# Reading a minibinder's interface with a Sel1 repeat protein

The target is a Sel1 repeat-containing protein from Gammaproteobacteria: MLLNLSRKKSASISLQAAMTLTEWSERTIRRRVADGSLQCVSDNTASNKTLIYLKSIEADLCIPLSADDIELLKAADAGDAPAQTDLALLFLIHGKAKSAAYWLELAAKQNFPDAMHWLGRCYLCGEGFVKDETLALMWIAKAASLGHPVAQAQVEALSRQ

The starting design is a 63-residue minibinder: MTKDERNKRHAAIDVSFVYKLNMLDRRRARARGDGDPEADDISAEIEQTQREFAAVLKQQAKQ

The two are predicted to dock like this:
């Protein structure tokens, strides 16, 4: 009965999502699962990756998570590109550029123009990123080609120079 | 303050407003799907946040 209530209340996330939320290496997470200090879902398939109970890392989160943020996290981990983009913005707000990049790159690989544009902005500003104007322009041009209106205006302004 | 430092500060403020507006949109959609009258309060908060963002953008454009 207690295990069933715990499972009903606990969100589980991918190992990669847990890495972004703790800033721990994959090796560290796997070690903590092995020594029992992190709880994983016992019902994993042999070929699937480890799923971590969010509650197990609650004390080690590098950003605060509201209930709405947890729903966002679940959608992002399920592959929803708009959710991945918004989760990345949450990481950026808290100065976690490496974690933000992971989620933005996933959304950009799904051809989500907002994520491409945000990556471009991050590389232009260099806020926690290595500033790279060439890479920034590449991402902005991709977003523009997919109809992102701000990116299109940026490309048009450059062509008039 | 350098131009780069000003641009970084403006970008951080922009991220905060965009994130807040996007999360409010998600909350409103959920409330509307549930028939929860909180959706009207969320609409008012979106409008206030949009006004705040517009004022910030005007101030950023001065520098």
């Amino acid at each position: 009965m207690l295990l069933n209530l715990s499972r009903k209340k606990s969100a589980s996330i991918s190992l990669q999502a847990a890495m972004t939320l703790t800033e721990w290496s994959e090796r560290t997470i796997r070690r903590r699962v092995a020594d029992g200090s992190l709880q994983c879902v016992s019902d994993n398939t042999a070929s699937n990756k480890t799923l971590i109970y969010l509650k197990s890392i609650e004390a080690d989160l590098c950003i605060p998570l509201s209930a709405d943020d947890i729903e966002l996290l679940k959608a992002a981990d399920a592959g929803d590109a708009p959710a991945q983009t918004d989760l990345a913005l949450l990481f950026l707000i808290h100065g976690k550029a490496k974690s933000a990049a992971y989620w933005l790159e996933l959304a950009a690989k799904q051809n989500f123009p907002d994520a491409m544009h945000w990556l471009g902005r991050c590389y232009l500003c260099g806020e926690g990123f290595v500033k790279d104007e060439t890479l920034a322009l590449m991402w902005i041009a991709k977003a523009a080609s997919l109809g992102h209106p701000v990116a299109q205006a940026q490309v048009e302004a450059l062509s008039r120079q | 303050m350098t131009k780069d430092e000003r641009n970084k500060r403006h970008a951080a403020i922009d991220v905060s407003f965009v994130y807040k507006l996007n999360m409010l949109d998600r909350r409103r959609a959920r409330a509307r799907g549930d028939g929860d009258p909180e959706a009207d309060d969320i609409s008012a908060e979106i409008e206030q946040t949009q006004r705040e963002f517009a004022a910030v953008l005007k101030q950023q454009a001065k520098q």

The target's site has a hydrophobic middle built from Leu89, Leu90, Leu92, Ile93 and Trp118. On one side, acidic Asp68, Asp69 and Asp86 lie near Leu72; on the other are Arg121, Cys125, Glu127 and Lys131. The binder lays its first helix across all three regions.

Every substitution is in the binder, on that helix unless noted, and residues numbered above 63 belong to the target. All structures and outcomes here are computed predictions, untested by experiment.

## The binder's periphery and the hydrophobic middle

Is there any binding penalty from Asn7Glu and Asp34Ala, at two positions without lasting target contacts? None; the prediction is a bonus, and both are kept. Neither new residue engages the target steadily, so contacts don't explain the gain.

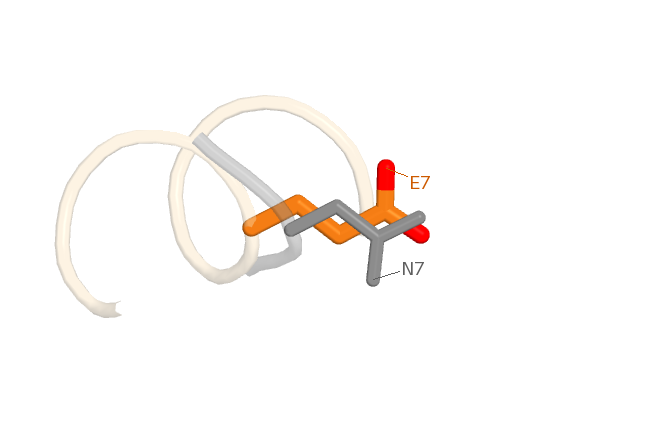
Asn7Glu, with no target residue near enough to draw; close-ups show old side chains in gray, new ones in orange and target residues in blue. These views use one predicted model apiece and draw its polar contacts as dashes; the text follows the consensus of the predictions, so the two can differ.

Binder Asp4 forms a salt bridge with target Lys131, while Val18 rests against Leu89 and Trp118. Would Asp4Ser with Val18Leu be worth keeping? No, predicted binding declines. Ser4 loses the bridge, Leu18 keeps only Trp118, and binder Asp14's bridge to Arg121 also disappears. Lost charge pairing and altered packing could each contribute.

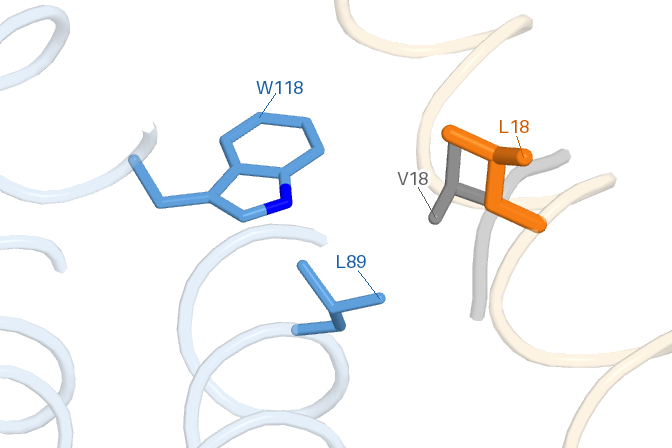
Val18Leu beside target Leu89 and Trp118.

Would you expect Asp36Ser and Gln63Glu, in loop positions with no steady hold on the target, to destabilise the complex? No, it is predicted to be stabilised, and both carry forward. The new residues also lack lasting contacts, leaving the reason unclear.

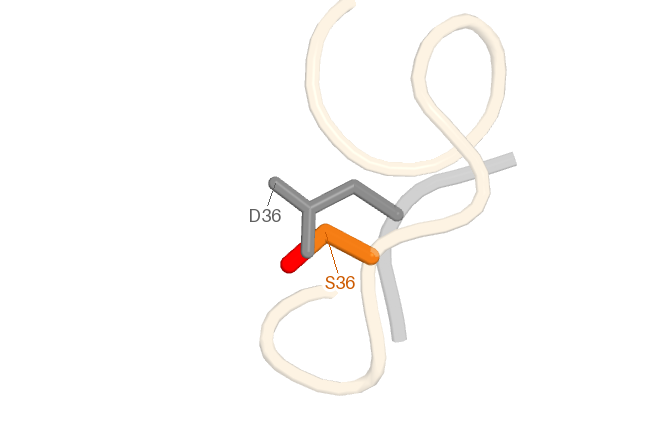
Asp36Ser, with no target residue close enough to show.

Binder Val15 nestles among Leu89, Leu92, Ile93 and Trp118. Arg26 touches Leu72 and Ala83, hydrogen-bonds to the Pro82 backbone and pairs with Asp86. Is a variant with Val15Ile and Arg26Lys going to bind worse? Yes, far worse in the prediction. Ile15 keeps the same neighbours, while Lys26 retains only Leu72 and Asp86. Isoleucine may crowd the patch, or lysine may poorly replace arginine's broad, hydrogen-bonding tip.

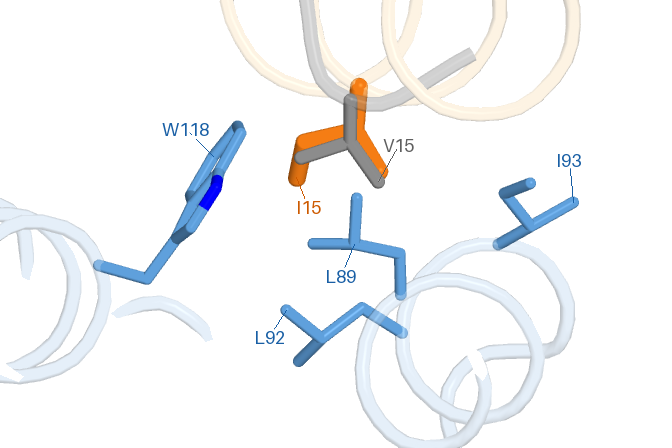
Val15Ile among target Leu89, Leu92, Ile93 and Trp118.

Binder Asp14 lies against Arg121 in a salt bridge, and Ser16 grazes Ile93. Do Asp14Tyr and Ser16Tyr improve complementarity? No, computed binding is about unchanged, so neither is adopted. Tyr14 leans on Trp118 and Arg121, perhaps offsetting the lost bridge, while Tyr16 still only brushes Ile93.

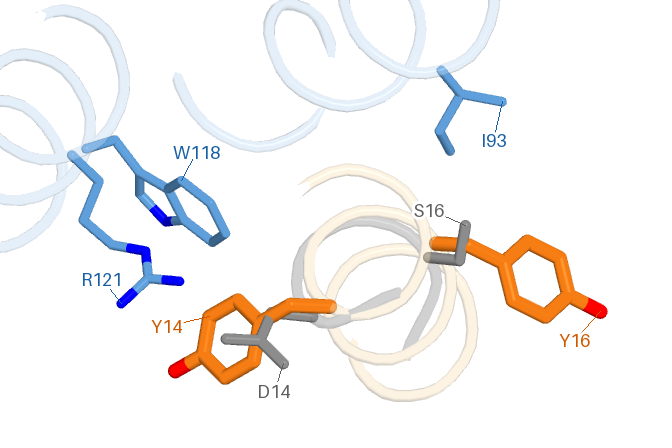
Asp14Tyr and Ser16Tyr with target Ile93, Trp118 and Arg121.

Binder Val15 and Val18 both meet Leu89 and Trp118, with Val15 also reaching Leu92 and Ile93. Any penalty from Val15Ala and Val18Thr? None; predicted binding improves, making this the best design so far. Ala15 keeps Leu89 and Trp118, and Thr18 keeps Leu89.

Elsewhere, binder Glu7 gains a bridge to Arg121 and contact with Cys125, and Asp14 reaches Trp118. Tyr19 loses its contact with Asp86, and Arg26 lets go of Pro82 and Ala83. Less bulk in the middle may let the helix settle differently, though neither substitution can take sole credit.

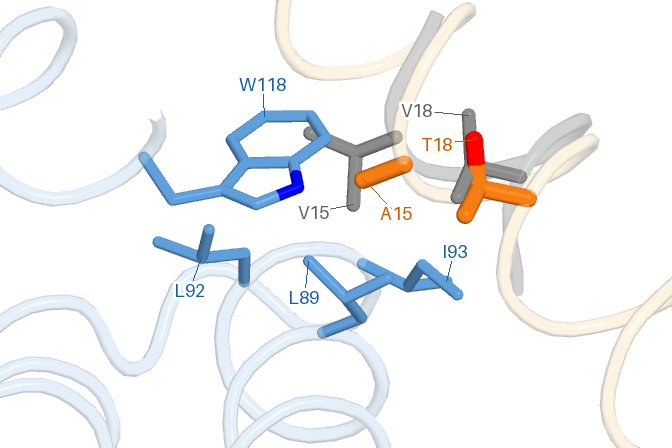
Val15Ala and Val18Thr against target Leu89, Leu92, Ile93 and Trp118.

## The charged flanks

Binder Glu7 and Asp14 now both pair with Arg121, and touch Cys125 and Trp118 respectively. If Glu7Leu and Asp14Glu were adopted, would they be worth keeping? Not especially; modelled binding barely changes, and they are set aside. Leu7 only skims Cys125, while Glu14 keeps just the salt bridge. One acidic partner for Arg121 may suffice.

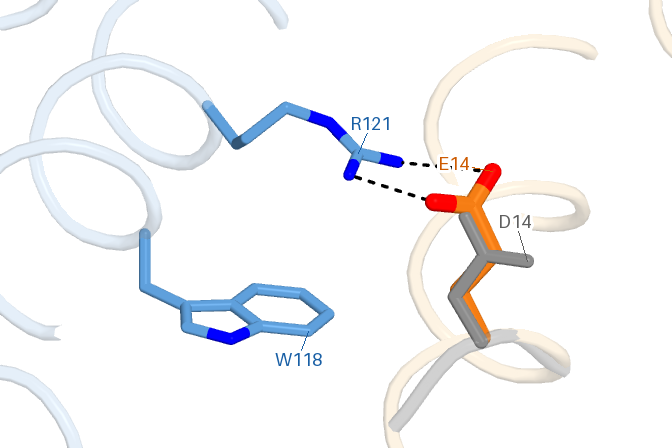
Asp14Glu near target Trp118 and Arg121.

Binder Lys8 contacts Cys125 and pairs with Glu127, while Met23 lies across Asp68 and Leu72. Should we expect Lys8His and Met23Asn to destabilise the complex? Yes, the computed complex is less stable. His8 touches Glu127 without a salt bridge, Asn23 hardly reaches Asp68, and binder Tyr19 trades Leu89 for Leu72 and Asp86. Both replacements plausibly lack the reach of the originals.

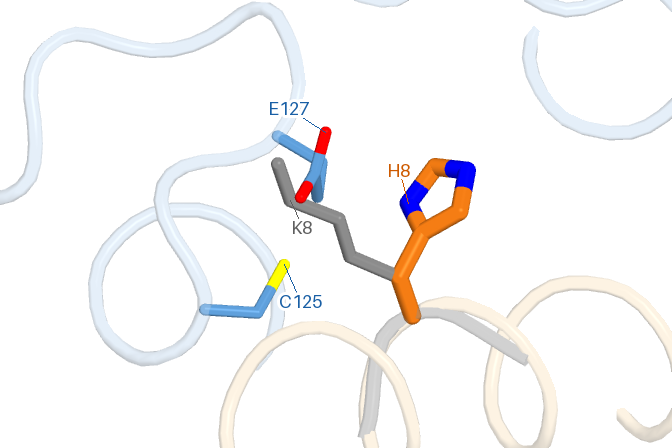
Lys8His beside target Cys125 and Glu127.

Binder Asp14 engages Trp118 and Arg121, and Arg30 bridges to Asp68. Do Asp14Ser and Arg30Met carry a binding penalty? Yes, a penalty is predicted. Ser14 keeps only Trp118 and Met30 has no steady partner; binder Glu7 also loses Cys125, and Ala15 loses Leu89. Removing charge pairs on both flanks is a likely cause.

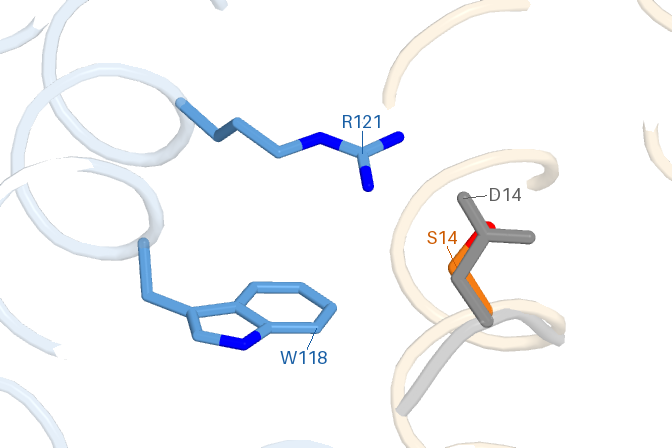
Asp14Ser with target Trp118 and Arg121.

Binder Arg27 also pairs with Asp68 and rests against it. Would Arg27Asn be worth adopting alongside Asp14Leu, which replaces a partner of Arg121? No, predicted binding falls steeply. Asn27 offers Asp68 only a hydrogen bond, and Leu14 touches only Trp118. Binder Glu7 loses both its partners, and Lys8 loses Cys125. Leaving Arg121 unpaired while loosening the hold on Asp68 may explain the large drop.

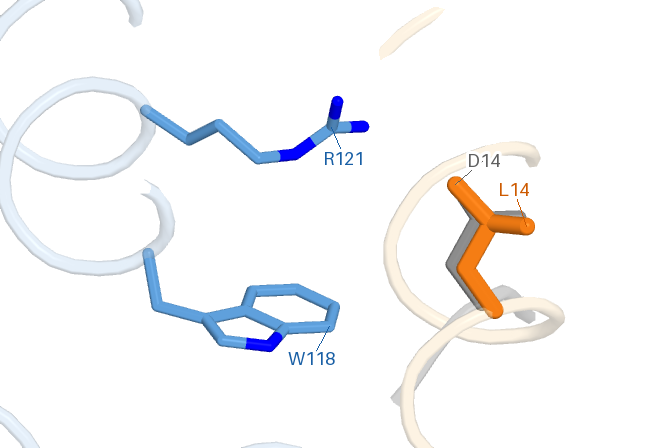
Asp14Leu next to target Trp118 and Arg121.

## Around target Trp118

Binder Ala11 just brushes Trp118 and Arg121, while Phe53, on the second helix, has no lasting target contact. Do Ala11Leu and Phe53Tyr improve the fit? No, predicted binding stays about level, and neither is kept. Leu11 presses against Trp118, Arg121 and Glu127, further contacts form along the helix, and Tyr53 remains unengaged. Extra contact evidently need not bring a gain.

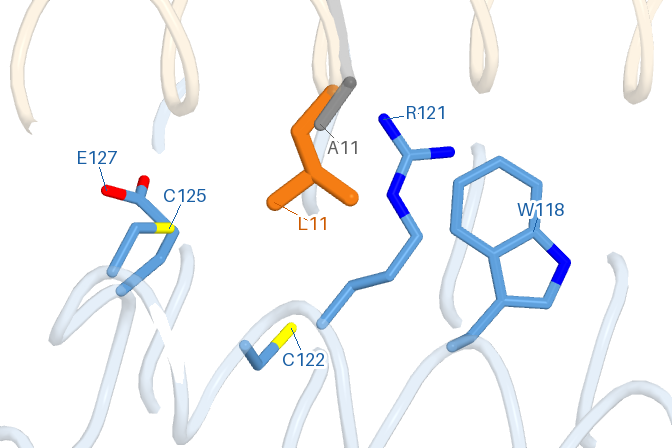
Ala11Leu among target Trp118, Arg121, Cys122, Cys125 and Glu127.

Binder Thr18 touches Leu89, and Asn22 hydrogen-bonds to Asp86. Will a variant with Thr18Phe and Asn22Lys bind worse? No, it is expected to bind about equally, so the best design so far stands. The binder sits differently, with Phe18 against His117, Trp118 and Arg121, and Lys22 against Ile93 and Trp118. This new packing may compensate for the lost hydrogen bond.

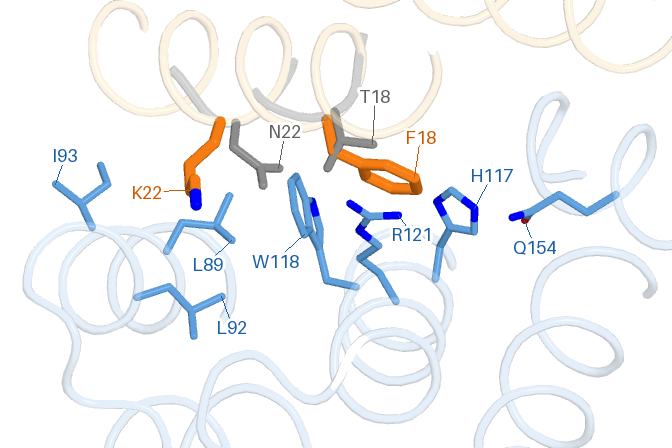
Thr18Phe and Asn22Lys, with the old binder overlaid on the new pose, near target residues including Ile93, His117, Trp118 and Arg121.

## Where the leucines meet the acidic patch

Binder Tyr19 hydrogen-bonds to Asp69 and lies against Leu89, Leu90 and Ile93, while His10 grazes Arg121. Would you expect His10Trp and Tyr19Val to destabilise the complex? Yes, the predicted destabilisation is large. The binder can no longer be placed reliably, so new contacts can't be read. Valine lacks tyrosine's ring and hydroxyl, a plausible cause.

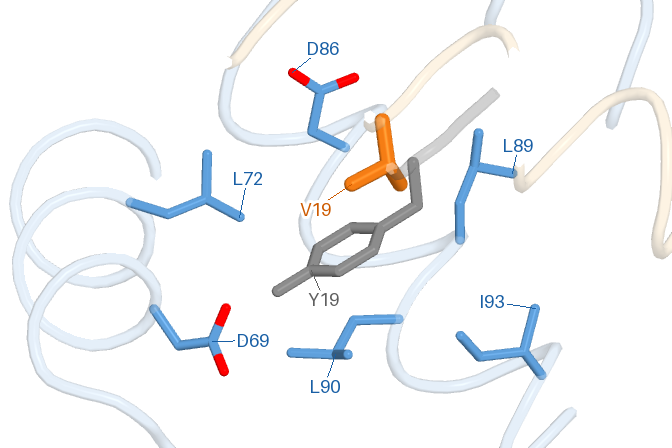
Tyr19Val with target Asp69, Leu72, Asp86, Leu89, Leu90 and Ile93.

Is binding going to be worse when Tyr19Val comes instead with Asp14Trp, at the position touching Trp118 and Arg121? Yes, it is predicted to be far worse than for the best design so far. Again the binder's placement is uncertain. Suspicion falls on the shared loss of tyrosine, although neither trial isolates it.

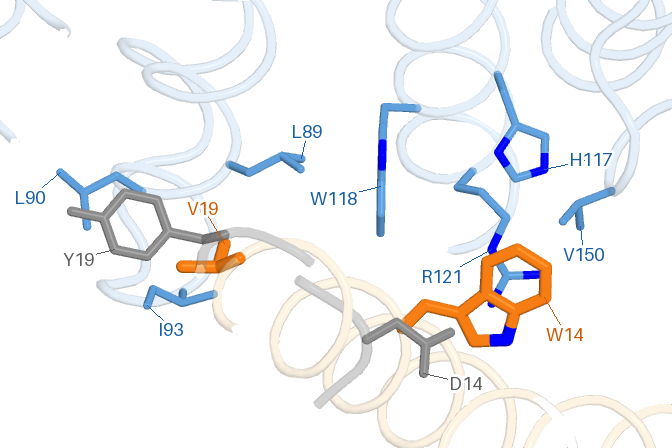
Tyr19Val and Asp14Trp near target residues including Leu89, Leu90, Ile93, Trp118 and Arg121.

Binder His10 scarcely reaches Arg121, and Met23 covers Asp68 and Leu72. Do His10Tyr and Met23Arg improve complementarity? No, modelled binding worsens. Tyr10 stays marginal, while Arg23 keeps Leu72 and bridges to Asp68 and Asp86. However, binder Arg26 loses its own bridge to Asp86, and Ala15 loses Leu89. The new arginine may compete for an acid that already has a partner.

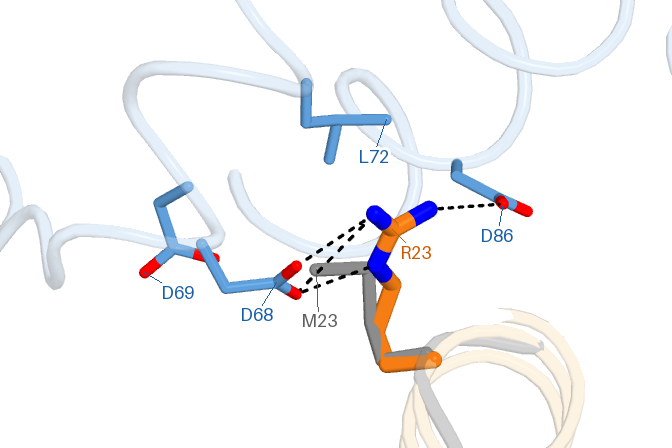
Met23Arg among target Asp68, Asp69, Leu72 and Asp86.

Binder Ala15 meets Leu89 and Trp118, while Arg26 rests on Leu72 and pairs with Asp86. Any penalty from Ala15Ile and Arg26Pro? Yes, a large predicted one, with no dependable bound arrangement. Proline cannot form the salt bridge and probably disrupts the helix, while isoleucine may again crowd the middle.

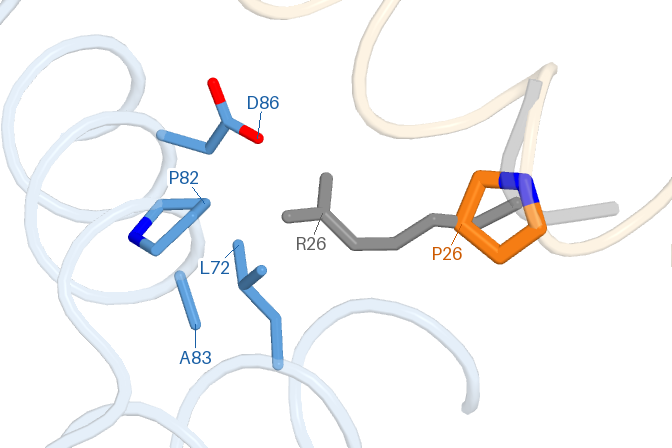
Arg26Pro, overlaid on the earlier design's pose, with target Leu72, Pro82, Ala83 and Asp86.

Binder Lys8 engages Cys125 and Glu127, and Tyr19 spans Asp69 and the hydrophobic middle. Would Lys8Gly and Tyr19Thr be worth keeping? No, computed binding declines sharply, and where the binder sits is unclear. Threonine is probably too short to stand in for tyrosine, while glycine removes a charge and may loosen the helix.

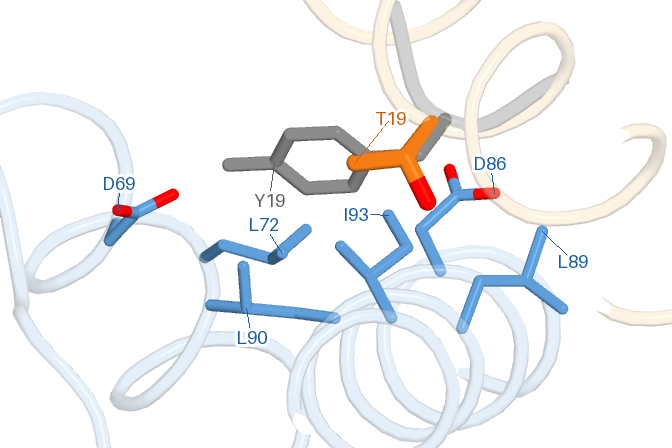
Tyr19Thr, overlaid on the earlier design's pose, with target Asp69, Leu72, Asp86, Leu89, Leu90 and Ile93.

## The whole interface

The best design overall carries Asn7Glu, Val15Ala, Val18Thr, Asp34Ala, Asp36Ser and Gln63Glu: MTKDEREKRHAAIDASFTYKLNMLDRRRARARGAGSPEADDISAEIEQTQREFAAVLKQQAKE

It is predicted to bind far better than the starting design, with a confidently modelled interface.

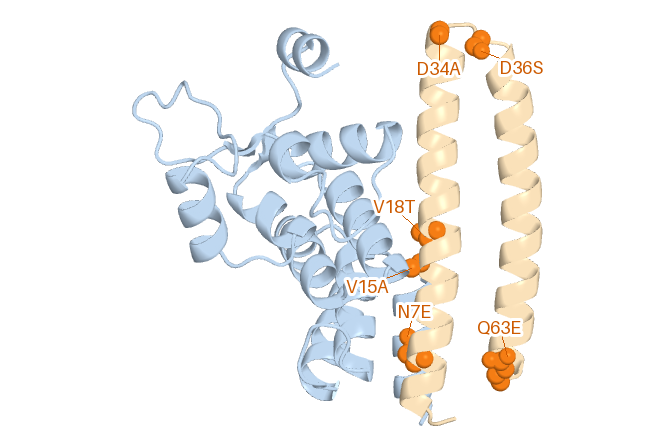
The final complex, with the target in pale blue, the binder in pale orange and side chains that differ from the start as orange spheres.

Because substitutions come in pairs, what this target wants at any single position remains an inference. In the middle, the predictions favor a binder helix with tyrosine at 19, covering hydrophobic residues while reaching target Asp69, and compact side chains at 15 and 18, such as alanine with threonine.

Facing the acidic patch, they favor arginines at 26, 27 and 30, with methionine at 23 against target Leu72. On the other flank, they favor aspartate at 4 for Lys131, lysine at 8 for Glu127, and an acid at 7 or 14 for Arg121, although tyrosine at 14 is tolerated in one pairing.

Extra bulk at 11 or 16 brings no predicted gain. The predictions argue against shrinking Tyr19, placing isoleucine at 15, adding a competing arginine at 23, stripping salt bridges from both flanks, or putting proline or glycine in the binding helix.